# Substitutions in a minibinder against a DNA polymerase beta-like domain

The target came from a Chloroflexota DNA polymerase beta-like N-terminal domain-containing protein: MRFDEVMTNSQIAAVFDEIASMLERKKDNIFKIRAYRKVARAVGELAEPIAKLVADDRLHEIPGVGPAISKKITELVSTGRLEYLERLKKELAEQSHAVES

The starting design was a 77-residue minibinder: SKSPLFDSPKWNKLKDDLADYIIRKDGELKDKAYFRRNIRQFMEDSVEIAEKAAEAVEKGDEAAFEALFDEWAEMIL

Predicted starting complex, target first:
């Protein structure tokens, strides 16, 4: 397994923006959507690599990042994937398929 | 909770206060029914946080509101 030496802060920020957009399309909780957008902005504005913050146990320094978001960031940095994102994609694909049927 | 009915006058006022605050901060309300559903869910998730948030909005204490919002968001993320 390669740690995401190629996943930049902006790539990780884009994941959280994608989550927010998918939740918006699902008409999910607006406070969830707002929280994910806040994290995306904060990660995109980081002055140092987020992988360093993970390694140093400093994710709490990022505005809007608590335990739930910390777990998601750690999963992304560690594995390059996020199970939650894959689930959202699947749910939206099923929703689009049902409408087309 | 001693206030089991989120449709009482007290809770309707709280919903309105939060709606007004969020519209002011985040702009137009795109779907009123969607927003009311989310506020009810917020109140159901934590009455104490919702009450403190409404109090912060009433006082104009944006820092207190954002801290309470982050706490509540963490419960649902």
């Amino acid at each position: 397994m390669r740690f995401d030496e190629v996943m930049t802060n902006s790539q990780i920020a884009a994941v959280f923006d994608e989550i927010a957009s998918m939740l918006e399309r699902k008409k999910d909780n607006i406070f969830k959507i707002r929280a994910y957008r806040k994290v995306a902005r904060a990660v995109g504005e980081l002055a140092e690599p987020i992988a360093k913050l993970v390694a140093d146990d400093r994710l709490h320094e990022i505005p809007g990042v608590g335990p739930a978001i910390s777990k998601k960031i750690t999963e992304l940095v560690s594995t390059g994937r996020l199970e939650y994102l894959e689930r959202l994609k699947k749910e939206l694909a099923e929703q689009s398929h049902a409408v087309e049927s | 909770s001693k206030s089991p009915l989120f449709d009482s006058p007290k809770w309707n006022k709280l919903k309105d206060d939060l709606a007004d605050y969020i519209i002011r901060k985040d702009g137009e309300l795109k779907d009123k029914a969607y927003f009311r559903r989310n506020i009810r869910q917020f109140m159901e998730d934590s009455v104490e946080i919702a009450e403190k948030a409404a109090e912060a909005v009433e006082k104009g204490d944006e820092a207190a509101f954002e801290a309470l919002f982050d706490e509540w968001a963490e419960m649902i993320l």

The site centred on target I30 and F31, with the basic target residues K27, K32, R34 and K38 around them, and extended to target G66–I69. Binder helix 2 lay against target K27–F31, helix 1 reached target F31 and R34, and helix 4 ran from that same pair toward target A68. All structures and binding effects described here were computed, and none was measured.

Each variant was compared with the reference, the best design up to that point. Residues belong to the binder unless marked as the target's.

## Acidic contacts and binder phenylalanines

The E66D+E74D variant's predicted affinity fell below that of the reference. E66 had formed a salt bridge with target R34, while E74 had rested against target G66–A68 and hydrogen-bonded to the backbone of target A68. Aspartate keeps the charge but is a methylene shorter, so it may have lacked reach. No reliable binding geometry emerged, and the two effects could not be separated.

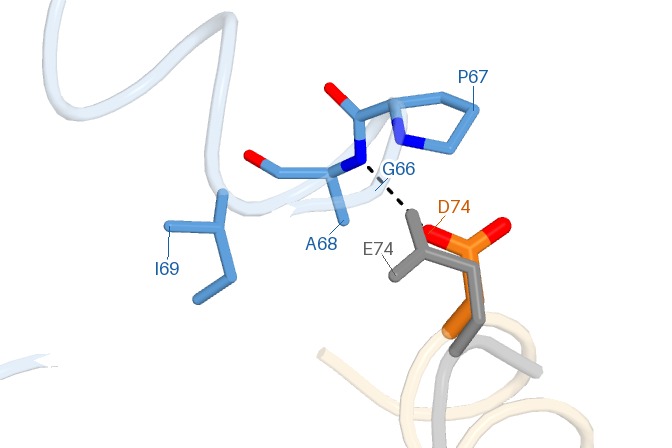
E74D beside target G66–I69, with the old side chain gray, the new one orange and target residues blue. Each close-up shows one of several predicted models, with close polar atoms joined by dashes; the text counts only contacts that most of the models share.

Bearing D26W+E74I, the binder was predicted to bind far less strongly. D26 had formed a salt bridge with target R34, and neither new side chain could reproduce the polar bonds of a carboxylate. Losing those bonds was a plausible cause, although the variant could not be placed on the target with confidence.

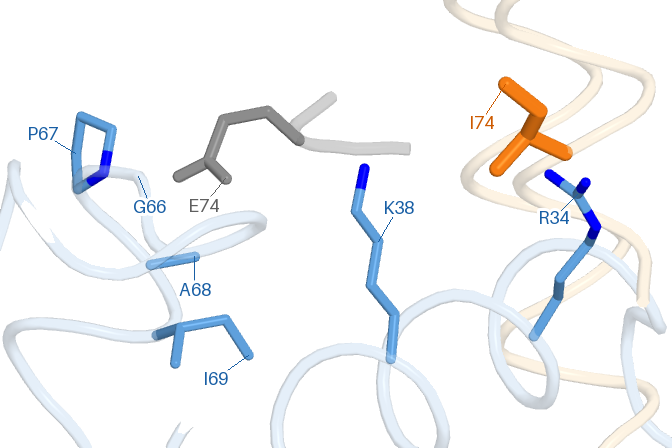
E74I with target R34, K38 and G66–I69, the variant superimposed on the earlier design's pose.

With F35I, the modelled association improved greatly, and this variant became the reference. Both side chains touched target I30 from helix 2. Elsewhere, E28 gained a salt bridge to target R34 and L29 settled against that arginine, although E28 also approached the like-charged target E24 and L77 lost contact with target A35. The smaller aliphatic residue may have let the neighbouring segment seat better.

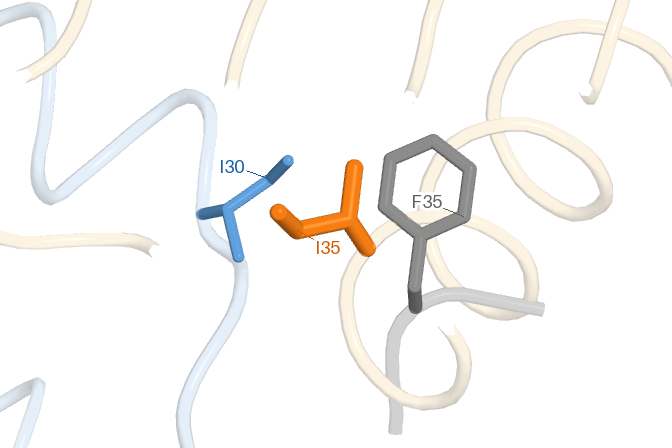
F35I beside target I30.

Within the binder, F65I increased the computed affinity and was carried forward. Neither residue at this helix 4 position made lasting contact with the target, so the contacts did not explain the gain. An effect on the binder's own packing was possible.

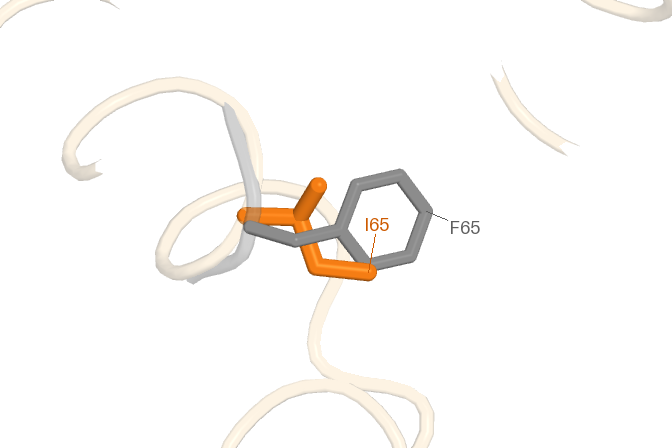
F65I, with no target residue near enough to be drawn.

## The C-terminus and the face of helix 2

The I76Q variant's predicted affinity dropped below that of the reference. At the end of helix 4, I76 had leaned on target N29 and K32, of which glutamine kept only the lysine. D26, N38 and I39 also lost packing against target R34, N29 and F31, respectively. A flexible polar side chain apparently supported this surface less well than a branched hydrophobic one.

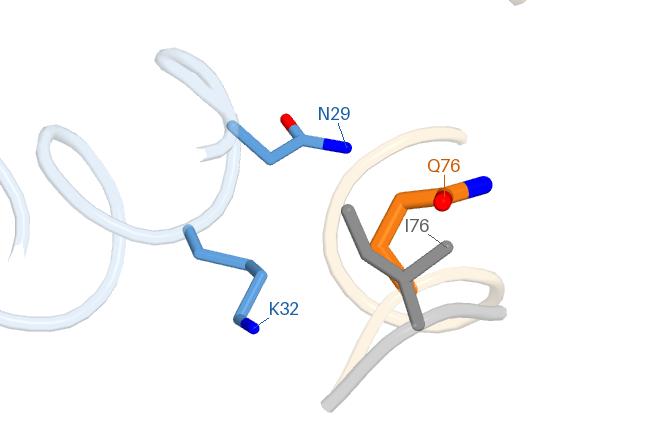
I76Q beside target N29 and K32.

Bearing L77N, the binder was expected to bind much more weakly. The terminal leucine had nestled against target K32, Y36 and I69, whereas asparagine only grazed these residues and their neighbours. The result suggested that this largely nonpolar patch needed a hydrophobic partner.

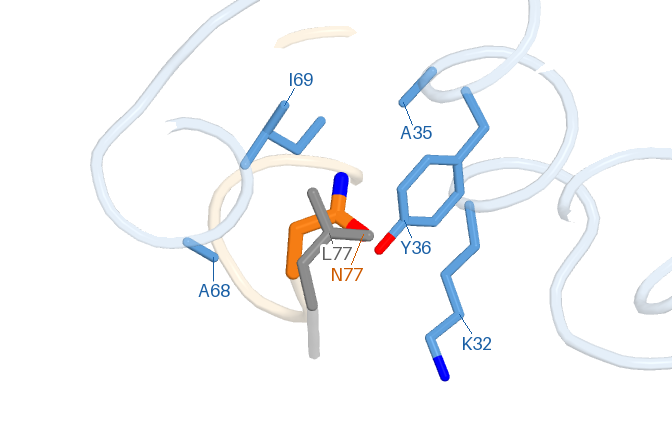
L77N among target K32, A35, Y36, A68 and I69.

With F42H, the modelled association seemed to hold, and the reference was kept. Histidine preserved the contact from helix 2 to target F31 and added a hydrogen bond to target N29. The new bond may only have repaid the cost of removing water from a more polar ring.

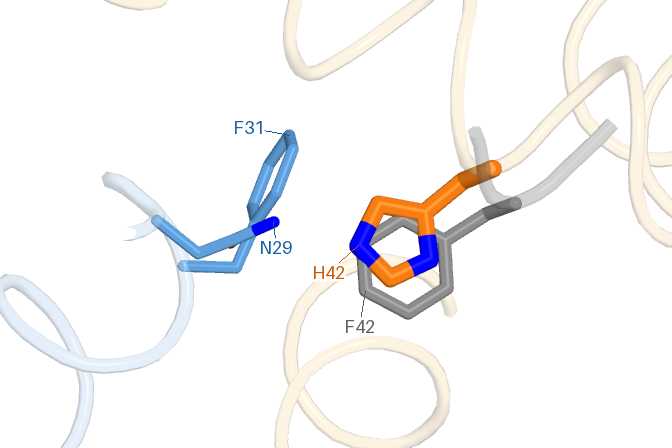
F42H beside target N29 and F31.

The D26H+N38Y change left the computed affinity about the same and was not retained. H26 gave up the salt bridge to target R34, but that arginine gained a salt bridge with D70 and a backbone hydrogen bond with E66. Y38 still covered target N29–F31, added contact with target D28, and hydrogen-bonded to the backbone of target K27 instead of target I30. These gains and losses may have balanced.

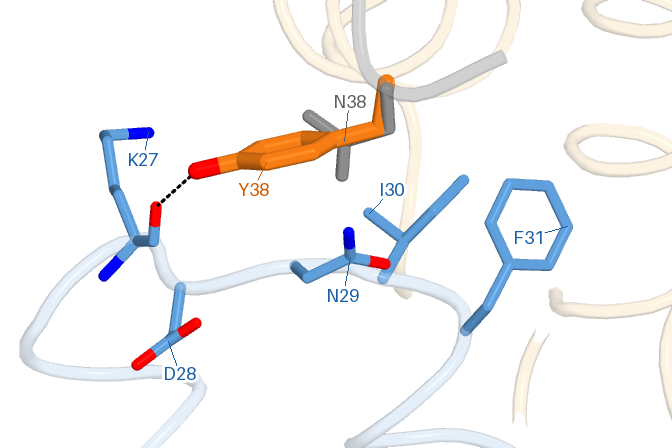
N38Y alongside target K27–F31.

## Around target R34 and K32

The E66R variant's predicted affinity sank far below that of the reference. The salt bridge to target R34 disappeared, R66 found no stable partner, and F69 lost its packing on the same target residue. Placing a positive charge near the target arginine probably added repulsion to the loss of attraction.

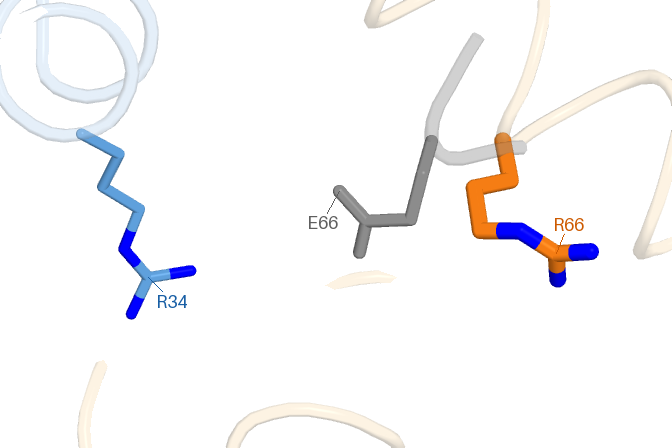
E66R near target R34.

Carrying I76Y, the binder was predicted to bind far less strongly. Like glutamine, tyrosine kept contact with target K32 but lost target N29, while L77 regained target A35. Both results pointed to a preference for compact aliphatic shape at position 76, though the contacts did not explain why tyrosine cost more.

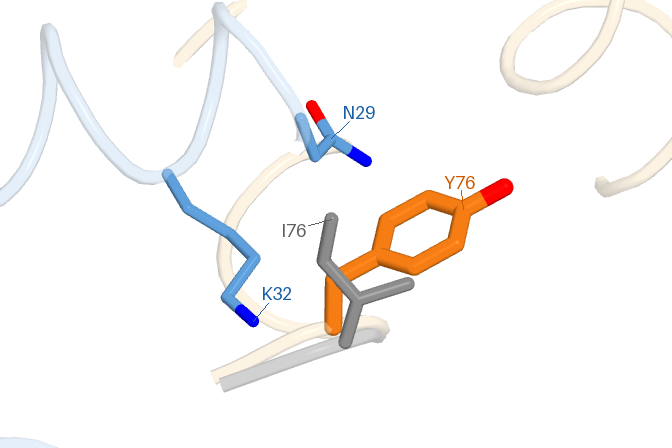
I76Y beside target N29 and K32.

With D26N, the modelled association appeared unchanged, and the reference stood. The neutral amide only brushed target R34, where aspartate had provided packing and a salt bridge. This helix 1 charge therefore seemed dispensable, perhaps because E66 already paired with the same arginine.

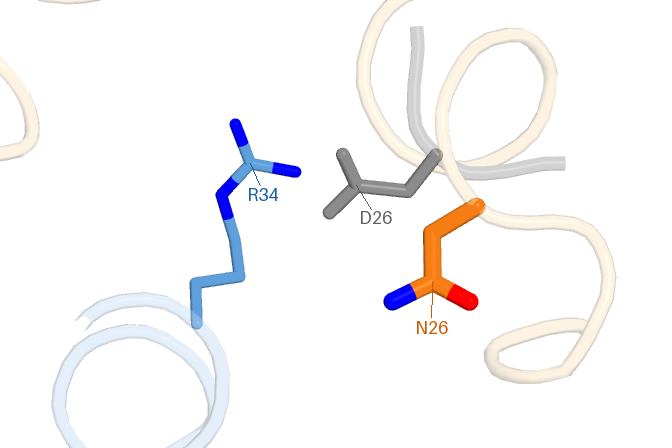
D26N near target R34.

The D26Y+L77Y change sharply decreased the computed affinity. Y26 scarcely reached target R34, which again picked up bonds with E66 and D70. Y77 gained contact with target A35 and main-chain hydrogen bonds to target A68 and I69, but lost target Y36. Meanwhile I35 came away from target I30, and E74 shifted from target G66 to target G64. Since position 26 had tolerated other residues, a bulky terminal ring displacing the binder was the likelier cause, but it was not tested alone.

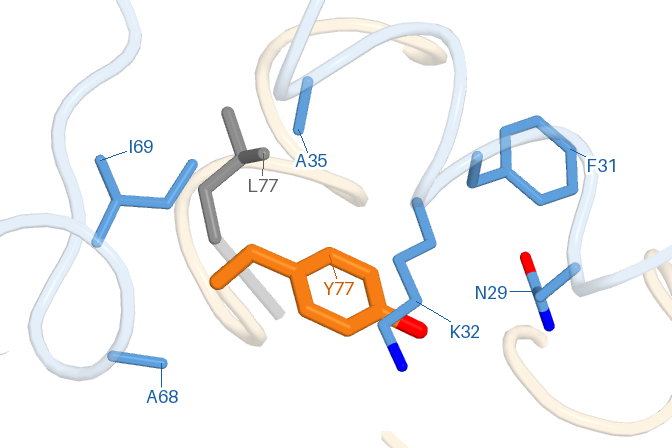
L77Y with target N29, F31, K32, A35, A68 and I69, the old binder superimposed on the new pose.

## The target I30–F31 patch and its flanks

The I35L+W72Y variant's predicted affinity rose above that of the reference, and both substitutions were carried forward. L35 still met target I30 and Y72 still met target F31, while I39 and A73 lost their packing on target F31. A better fit of shapes was possible, but the contacts did not account for the gain, and neither substitution could be credited individually.

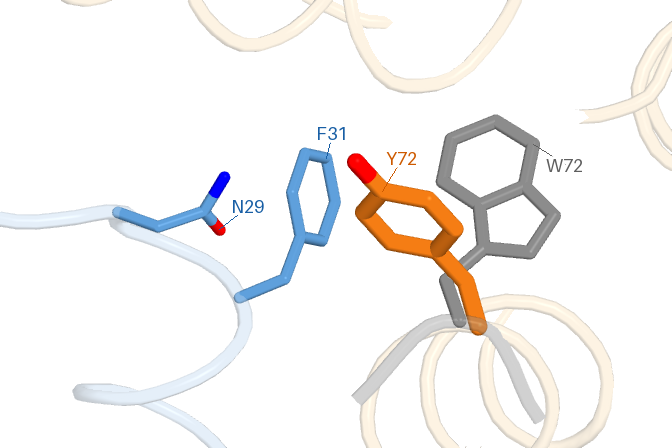
W72Y beside target N29 and F31.

Bearing I39L, the binder was expected to bind less strongly. Leucine packed against target F31, which isoleucine had only skimmed, so the contacts did not explain the decline. Closer approach from helix 2 may have crowded the other residues around that ring.

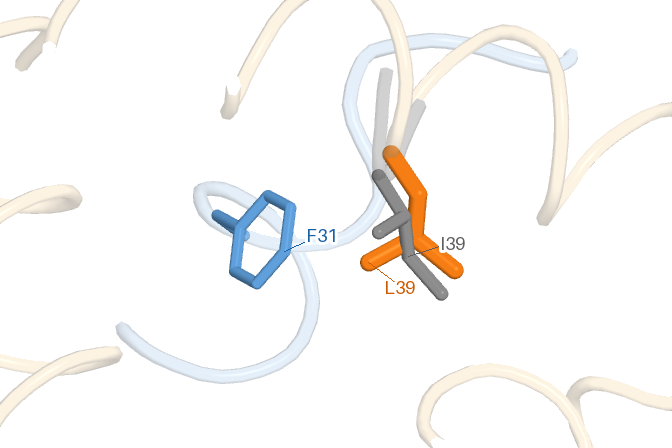
I39L beside target F31.

With D70A, the modelled association stayed about level, and the reference was unchanged. Alanine removed the salt bridge from helix 4 to target K38 and made no lasting contact in its place. Surface salt bridges often contribute little because water solvates the separated charges well, which may have applied here.

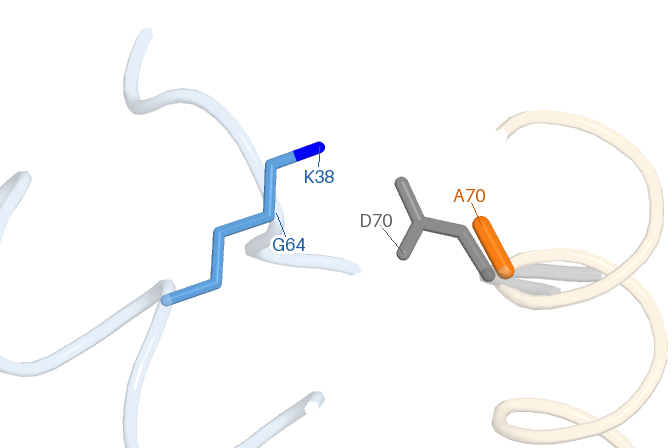
D70A with target K38 and G64.

Within the binder, F42P+E74Y greatly lowered the computed affinity. P42 still touched target F31, a contact that A73 regained and I22 lost. Y74 lay against target G64, without the glutamate's packing on target G66 and P67 or its hydrogen bond to the target A68 backbone. That loss, distortion of helix 2 by proline, or both could have been responsible.

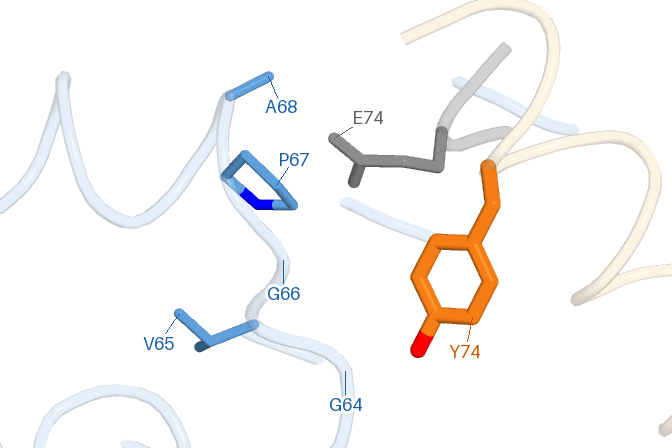
E74Y alongside target G64–A68.

The Y34W+N38R variant's predicted affinity fell far below that of the reference. Y34 and N38 had together covered target K27–I30, hydrogen-bonding to the backbone of target D28 and I30, respectively. The larger replacements may have failed to match that backbone, although size alone was an incomplete explanation, since tyrosine had been accommodated at position 38. No dependable model of the complex was obtained.

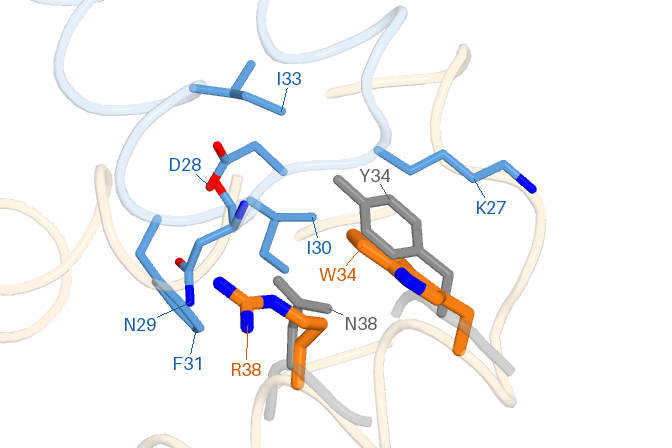
Y34W+N38R with target K27–F31 and I33, the variant superimposed on the earlier design's pose.

## The interface as a whole

The best design carried F35L+F65I+W72Y relative to the start. It was predicted to bind far better than the starting design, and its interface was modelled with confidence.

Its sequence was: SKSPLFDSPKWNKLKDDLADYIIRKDGELKDKAYLRRNIRQFMEDSVEIAEKAAEAVEKGDEAAIEALFDEYAEMIL

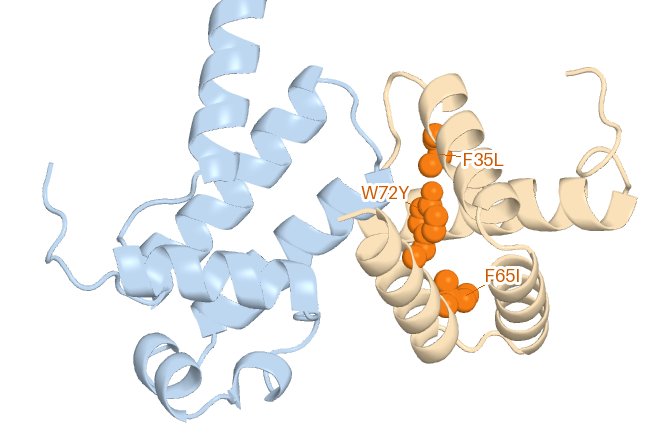
The final complex, with the target pale blue, the binder pale orange and the side chains that differ from the start as orange spheres.

The predictions favoured an aliphatic residue over phenylalanine at position 35, against target I30. Target F31 was surrounded by I22 and the rings of F42, F69 and Y72, with histidine tolerated at position 42. Isoleucine was preferred to leucine at position 39 and, away from the interface, to phenylalanine at position 65. At the C-terminus, the predictions favoured I76 and L77 against target N29, K32, Y36 and I69, and disfavoured polar amides at either position or tyrosine at position 76.

Among polar contacts, the predictions supported keeping E66 opposite target R34 and avoiding a positive charge there, whereas the salt bridges of D26 and D70 each appeared dispensable. They also favoured designs in which Y34, N38 and E74 hydrogen-bonded to the target backbone. That evidence came only from paired substitutions, as did the case against proline at position 42 and tyrosine at position 77.